Q: The target is a DUF6678 family protein from Betaproteobacteria, and the binder is a 79-residue minibinder. The two sequences are these.
Target: MNPMMNDTKWEELRAAMHALSDAPQWRNKIVGTGYESPWDGEWFHHFRKGGYADLEWVEIKVNSPSQEQAVLAALKAIHLPGHRTGVGFKIYGHLKPGQFIDYV
Starting binder: MFKVYRAFADYDEFVGEAKSLKEAKEKIKEYVKEELDDPDIEVKVKIKKYEDYYEAVAKAKFKKGGIRYIAFLIEDEDN

Predicted starting complex, target first:
Amino acid sequence: MNPMMNDTKWEELRAAMHALSDAPQWRNKIVGTGYESPWDGEWFHHFRKGGYADLEWVEIKVNSPSQEQAVLAALKAIHLPGHRTGVGFKIYGHLKPGQFIDYV
Amino acid sequence: MFKVYRAFADYDEFVGEAKSLKEAKEKIKEYVKEELDDPDIEVKVKIKKYEDYYEAVAKAKFKKGGIRYIAFLIEDEDN
């Protein structure tokens, strides 16, 4: 797996999402175990728990056009590696060999 | 008295003490300008209040258009 993020960018994502008036839900996938978390709405304490070193990806769910616009603006401002999904956005902490990703 | 910390993933780093929430916001702005090594950035602080502590986010906008986000905790030691 090839790392795509550093702690500073994850900290900025956490802070940006917490600062939104309508903060979105998130879930993550862990490198190695392949564990995928349930959806969580708490960014300040829950998102940082355990650090960021083993995050393969984080998915962000958006439920309205206004929430989507606010989230997208923050993701672009931080310049995060990721893309849109059917439910929102996915941000990568690690890529598989041969995998390529653009920035949001 | 308020105690201000920068909220990292695994620990909180003590920033300073303040006699009021207004002073705490100013300490956060000063910290951010020093941390980002740019005295000219515009820093705005949003605070969410809980019973006896606060969660704060500083949004720093560089003159040339870059944006950074930094998270803080503010603990109210006295009422």
Better and worse here come from computed interface scores on modelled structures, not from measured affinities. The first mutant combines Lys46→Ser + Lys48→Tyr, both on strand 3, with Ile67→Thr on strand 5. How does it fare?

A: It ranks far worse than the parent, so none of the three edits is kept. In the parent, Lys48's side chain hydrogen-bonds to the backbone of the target's His18 and lies against that residue. Tyr48 still covers His18 but bonds to the backbone of Ala19 instead. Ser46 has no steady contact, and Thr67 only grazes Ala77, where Ile67 packed. One likely factor is the smaller, more polar Thr67 filling its greasy spot less well, but the edits can't be separated.

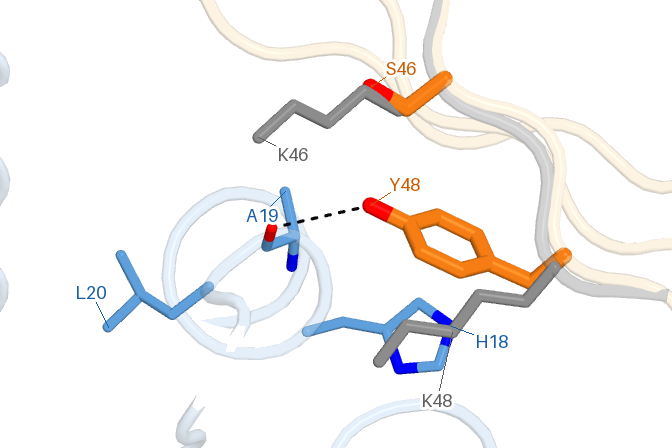
Lys48→Tyr and Lys46→Ser on the binder, old side chains gray and new ones orange, near the target's His18, Ala19 and Leu20 in blue. Here and below, any dashes link polar atoms that lie close in one sampled model; the text goes by what most predictions agree on, which may be fewer bonds.

Q: Now a single edit on strand 4, Glu55→Tyr. What happens?

A: This one is predicted to be strongly damaging, and the parent stands. Glu55 hydrogen-bonds to the target's His18 and His45 and also packs against His18 and Phe44, despite sitting near the like-charged Glu42 of the target. With Tyr55 the model settles on no reliable placement, so its new contacts can't be read. The bulkier, uncharged ring probably cannot replace what the acid does between two histidines.

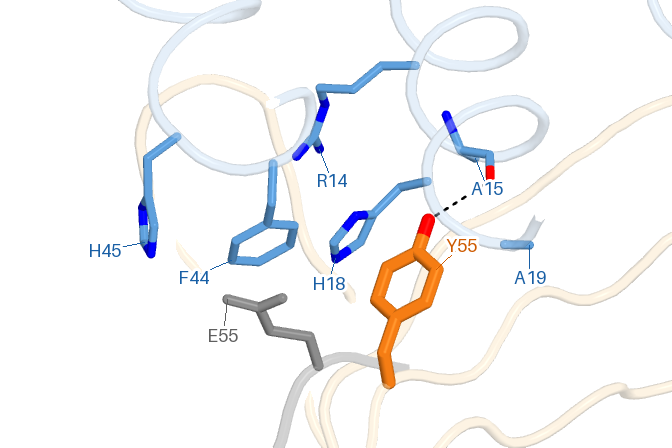
Glu55→Tyr, with the target's His18, Phe44 and His45 among the residues drawn.

Q: And Tyr69→Arg, alone, on strand 5?

A: Tyr69→Arg ranks far worse and is dropped. Tyr69 lies over Glu12, Ala16 and Ile78 of the target, while its backbone bonds to Glu12. No trustworthy pose emerges for Arg69. An inference from the old contacts is that a charged chain is a poor substitute for an aromatic ring against Ala16 and Ile78, even with an acid nearby.

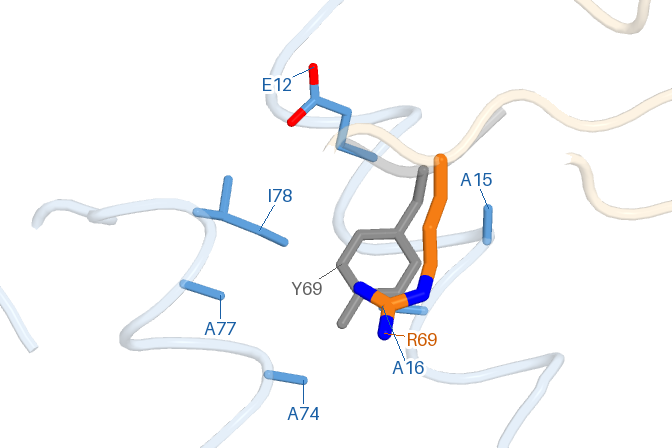
Tyr69→Arg, beside target residues including Glu12, Ala16 and Ile78.

Q: The next mutant spreads its edits over three strands: Ala7→Tyr + Glu55→Ile + Tyr69→Leu. Does it rank above the parent?

A: No, far below it, and the parent is unchanged. Ala7 packs on the target's Phe44 and pairs through its backbone with Arg14; Glu55 and Tyr69 have the roles already described. None of the three replacements is placed with confidence. Tyr7 may simply be too large for a spot where alanine fits, but the trial cannot say which edit does the harm.

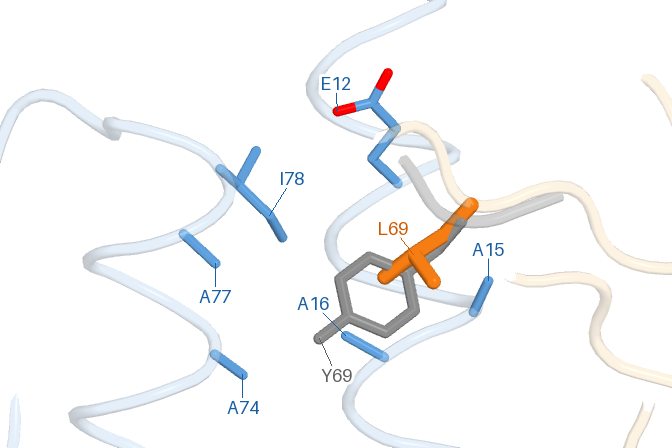
Tyr69→Leu, with the target's Glu12, Ala16 and Ile78 among its neighbours.

Q: Take Ala9→Glu, in a loop, together with Lys48→Phe. What is the prediction?

A: The pair ranks worse, so both positions revert. Glu9 keeps the backbone bond to the target's Glu11 and the packing on Tyr52, and it adds contact with Gly51. It also brings a negative charge close to Asp7 and Glu11, and that repulsion is a plausible cost. Phe48 packs on His18 and Ala19 but loses lysine's side-chain bond to the His18 backbone. Lys46 gains a bond to the backbone of Ala19, while Glu55 no longer packs on His18.

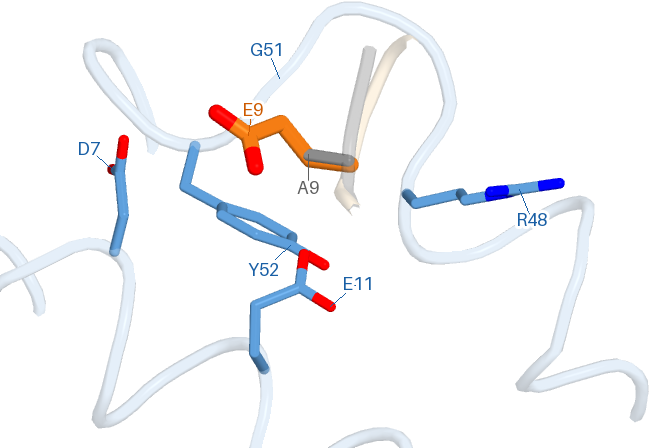
Ala9→Glu, close to the target's Asp7, Glu11, Gly51 and Tyr52.

Q: What about Ala7→Val + Tyr11→Ala + Glu55→Lys, on strands 1, 2 and 4?

A: The mutant is predicted to be damaging, and the parent stays. Val7 keeps alanine's contacts and adds packing on the target's Arg48. Residue 11 grazes Arg48 before and after. Lys55 trades a like-charge clash for a salt bridge with the target's Glu42, yet loses the hydrogen bonds to His18 and His45. Those lost bonds may outweigh the new one, though three edits changed at once. Lys48 also stops packing on His18.

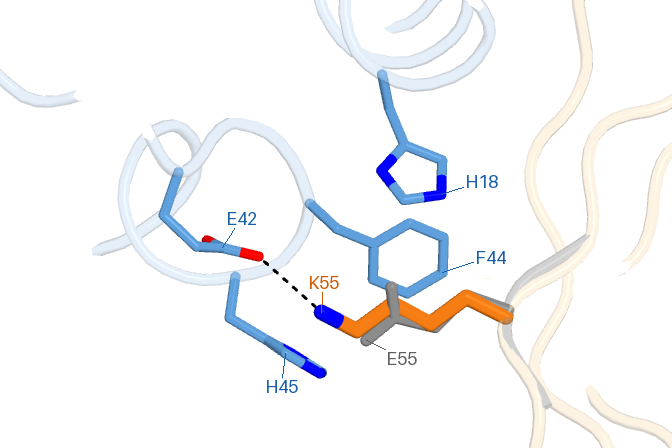
Glu55→Lys, near the target's His18, Glu42, Phe44 and His45.

Q: How does Glu55→Ile + Arg68→Tyr do, on strands 4 and 5?

A: It ranks far worse, and neither edit is carried forward. Arg68 forms a salt bridge with the target's Glu12, and Glu55 holds the two histidines. Both replacements are uncharged, so neither can restore a salt bridge or glutamate's charge. That probably matters, but neither new residue is modelled with any certainty, and the two effects stay entangled.

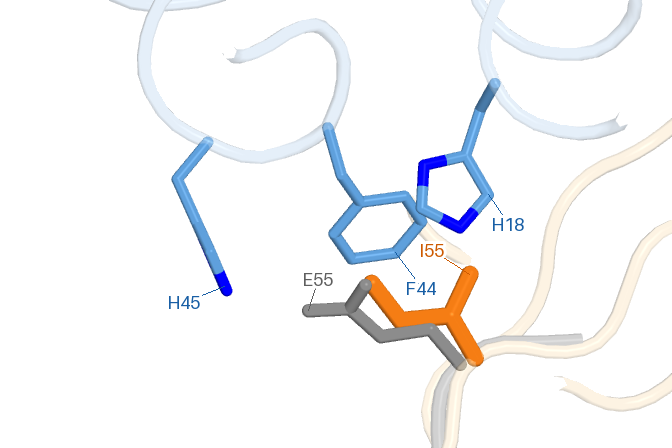
Glu55→Ile, facing the target's His18, Phe44 and His45.

Q: Next, tyrosine at two places: Phe8→Tyr on strand 1 + Ile67→Tyr on strand 5. Tolerated?

A: Not by the prediction, which puts the pair far below the parent. Phe8 meets the target's Arg48 through its backbone, and Ile67 packs on Ala77. Neither tyrosine has a dependable position in the model. Crowding at residue 67, where a larger ring replaces isoleucine, is one possible cause, but the contacts can't confirm it.

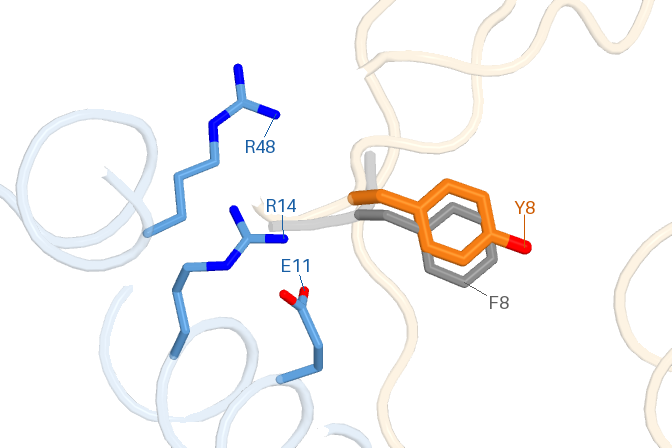
Phe8→Tyr, with the target's Glu11, Arg14 and Arg48.

Q: Ala9→Asp + Lys48→Leu, in the loop and on strand 3?

A: This mutant ranks far worse, leaving the parent as it was. Asp9 would place a negative charge in the neighbourhood of the target's Asp7 and Glu11. Leu48 cannot make the side-chain hydrogen bond that Lys48 gives the His18 backbone. Either loss could contribute, but the new pose is too uncertain to show what replaces the old contacts.

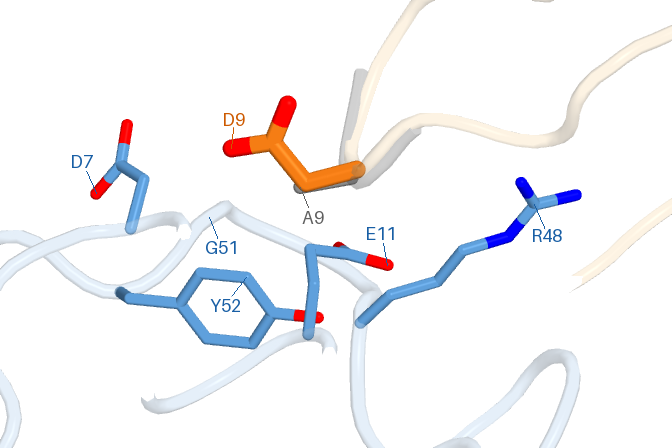
Ala9→Asp, near the target's Asp7, Glu11, Gly51 and Tyr52.

Q: Here Glu55→Ile comes with Arg68→Asn. What changes?

A: The rank falls sharply, and both edits are discarded. This time the model does show contacts. Ile55 still packs on the target's His18 and Phe44 but has lost both histidine hydrogen bonds. Asn68 bonds to Glu12 without the salt bridge. Tyr50 gains packing on His18, and Leu73 loses its packing on Phe44. Touching the right residues seems not to be enough when the polar and charged links go.

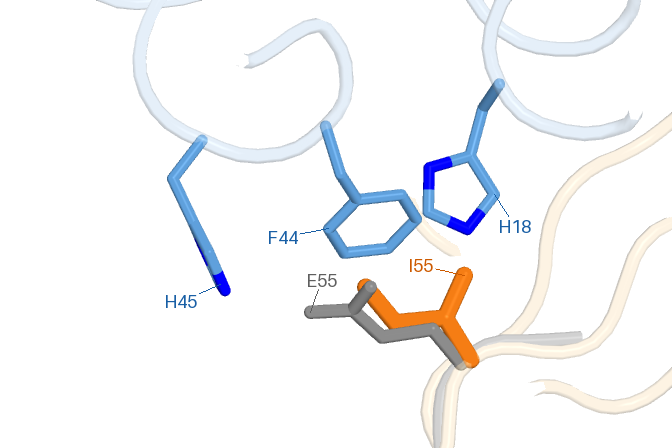
Glu55→Ile, with the target's His18, Phe44 and His45.

Q: A single edit on strand 5, Phe72→Tyr?

A: It ranks worse than the parent and is not kept. Residue 72 only grazes the target's Phe44, with either side chain. Elsewhere, Lys46 gains a bond to the Ala19 backbone and Ala9 loses its backbone bond to Glu11. These shifts don't clearly explain the drop.

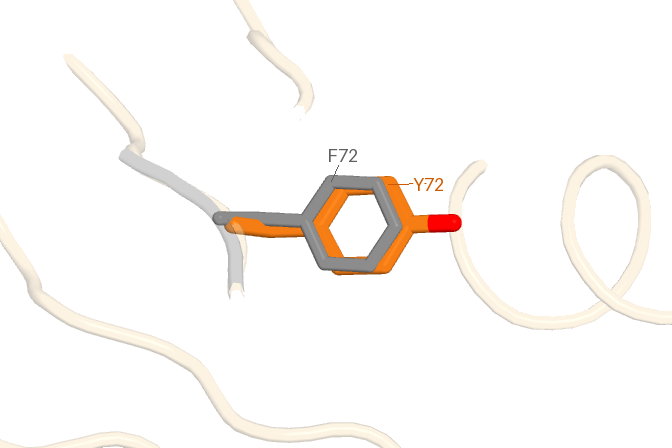
Phe72→Tyr on the binder, where no target residue is close enough to be drawn.

Q: And Phe8→Lys, alone, on strand 1?

A: Phe8→Lys is predicted to be advantageous, so Lys8 joins the parent. The listed contact is the same before and after: a backbone hydrogen bond to the target's Arg48. The contacts therefore don't account for the gain. They do suggest that little is given up, since the phenylalanine ring had no listed contact of its own.

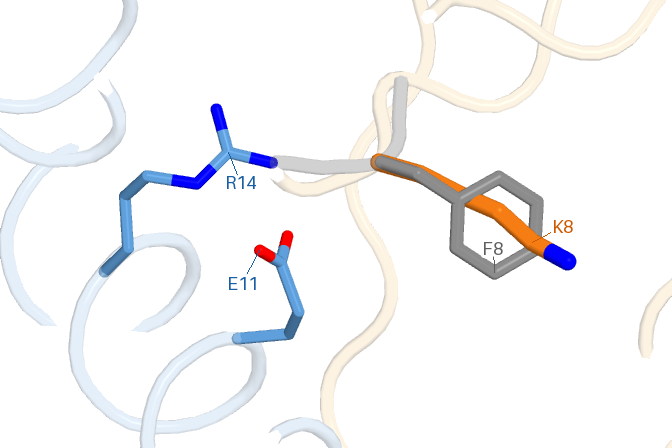
Phe8→Lys, near the target's Glu11 and Arg14.

Q: With Lys8 in place, try two loop positions, Ala9→Val + Tyr53→His.

A: The mutant ranks better, and both edits are carried forward. Val9 keeps the backbone bond to the target's Glu11 and the packing on Tyr52, and adds Gly51. Its extra uncharged bulk probably suits this spot. His53 merely brushes His45, which Tyr53 had bonded to and packed on. Lys48 gains a second bond, to the Leu20 backbone, and Tyr50 now packs on His18. How much each edit contributes is unknown.

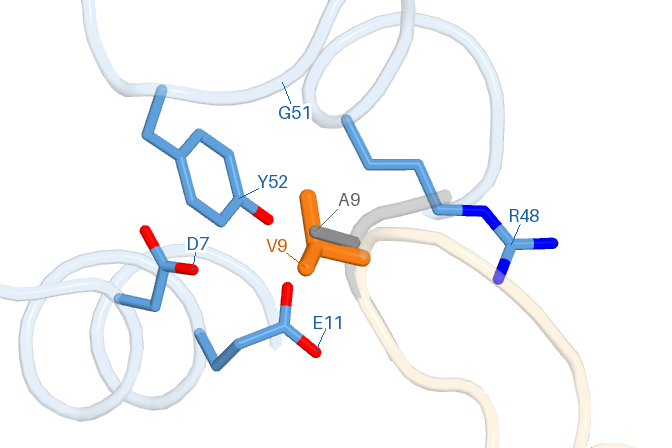
Ala9→Val, beside the target's Asp7, Glu11, Gly51 and Tyr52.

Q: Lys48→Glu, by itself, on strand 3?

A: It is predicted to be damaging, and Lys48 returns. Glu48 barely reaches the target's His18, and the side-chain bonds to the backbones of His18 and Leu20 vanish. Tyr50 and Glu55 also stop packing on His18. Reversing the charge evidently suits this spot poorly in the model, and here no other edit shares the blame.

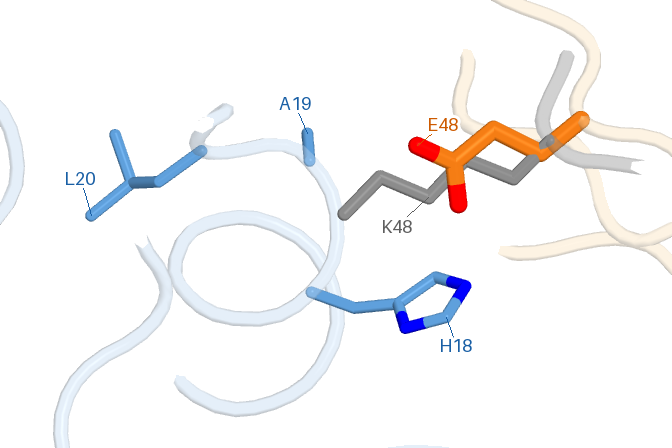
Lys48→Glu, with the target's His18, Ala19 and Leu20.

Q: Lys46→Ile on strand 3, plus Arg68→Tyr + Ile70→Tyr on strand 5?

A: Together they rank worse, and the parent holds. Ile46 loses the side-chain bond to the target's Ala19 backbone. Tyr68 only skims Glu12, with the salt bridge gone, and residue 70 grazes Ala15 either way. Tyr69 shifts too, gaining packing on Ala15 but losing its backbone bond to Glu12, and Leu73 leaves Phe44. Loss of the positive charges at 46 and 68 is a reasonable suspect, not a proven one.

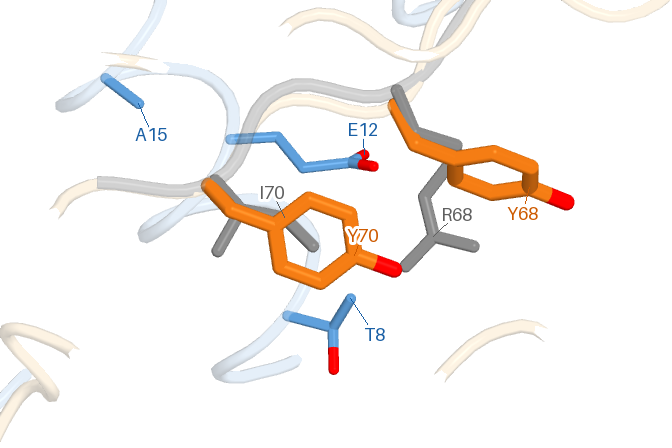
Arg68→Tyr and Ile70→Tyr, near the target's Thr8, Glu12 and Ala15.

Q: What of three conservative-looking edits, Ala7→Gly + Lys8→Arg on strand 1 and Glu55→Asp on strand 4?

A: They rank far worse, and none is adopted. Gly7 loses both the backbone bond to the target's Arg14 and the packing on Phe44. Arg8 keeps the backbone bond to Arg48. Asp55 retains the charge and still packs on His18 and Phe44, but not the histidine hydrogen bonds; its shorter side chain may not reach. Val9 loses its bond to Glu11, while Tyr50 and Leu73 lose their packing.

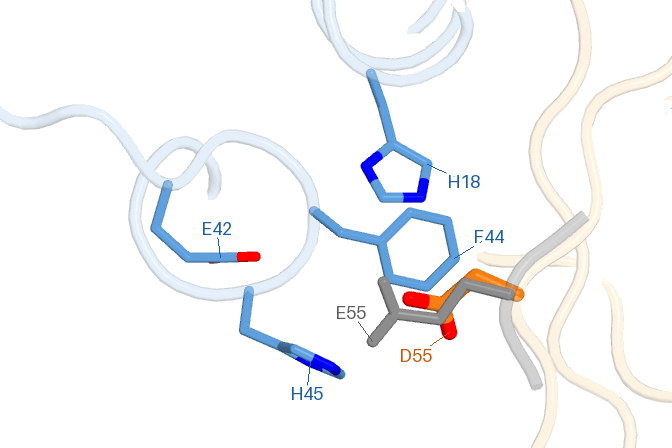
Glu55→Asp, with the target's His18, Glu42, Phe44 and His45.

Q: Tyr11→Leu on strand 2, Ser20→Thr in a loop and the binder's own Glu42→Asp on strand 3?

A: This mutant ranks better, and all three edits enter the parent. Leu11 grazes the target's Arg48 just as Tyr11 did, and residues 20 and 42 have no steady target contact before or after. Tyr50 and Leu73 even lose packing, on His18 and Phe44. The contacts offer no explanation for the gain, and the edits can't be told apart.

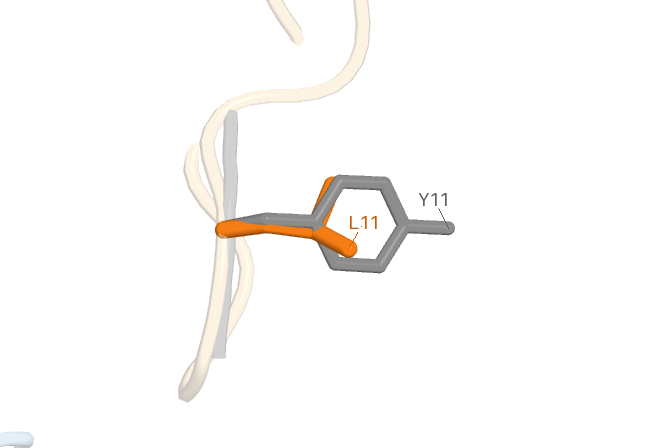
Tyr11→Leu on the binder, where no target residue is close enough to be drawn.

Q: Which design is best overall, then?

A: It is this latest parent, carrying Phe8→Lys, Ala9→Val, Tyr53→His, Tyr11→Leu, Ser20→Thr and Glu42→Asp. It is predicted to rank far better than the start.
Best design: MFKVYRAKVDLDEFVGEAKTLKEAKEKIKEYVKEELDDPDIDVKVKIKKYEDHYEAVAKAKFKKGGIRYIAFLIEDEDN

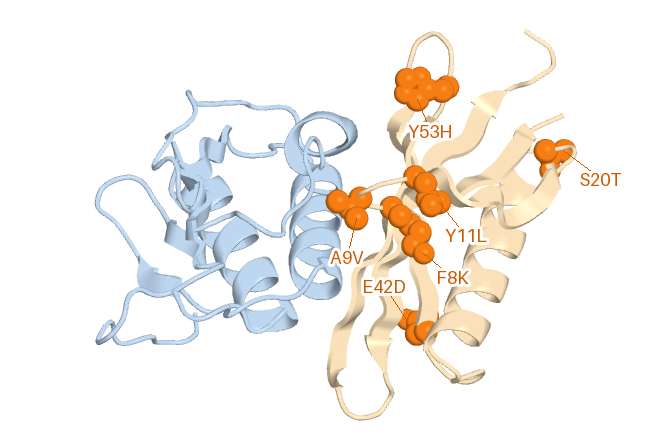
The whole final complex, target pale blue and binder pale orange, with the side chains that differ from the start as orange spheres.

Q: So what does this target want from a binder?

A: The predictions favor a few well-matched positions. Residue 55 should be glutamate, reaching His18 and His45: tyrosine alone is strongly damaging, and lysine, isoleucine and aspartate all appear in losing mutants. Residue 48 should be lysine, for the backbones at His18 and Leu20; glutamate alone is damaging, and aromatic or greasy replacements lose in combination. Residue 69 favors tyrosine over Glu12, Ala16 and Ile78, with arginine alone strongly damaging.

Other lessons are less certain, because the edits came in groups. Arginine at 68 pairs with Glu12, and isoleucine at 67 covers Ala77; no replacement tried at either is in a winning mutant. Alanine at 7 looks best beside Phe44, as glycine, valine and tyrosine all sit in losing ones. At 9, a small greasy valine appears in a winner, while acids near Asp7 and Glu11 are best avoided. At 8, lysine beats phenylalanine on its own, for reasons the contacts don't show. Phe72 is better left alone, though its role is equally unclear.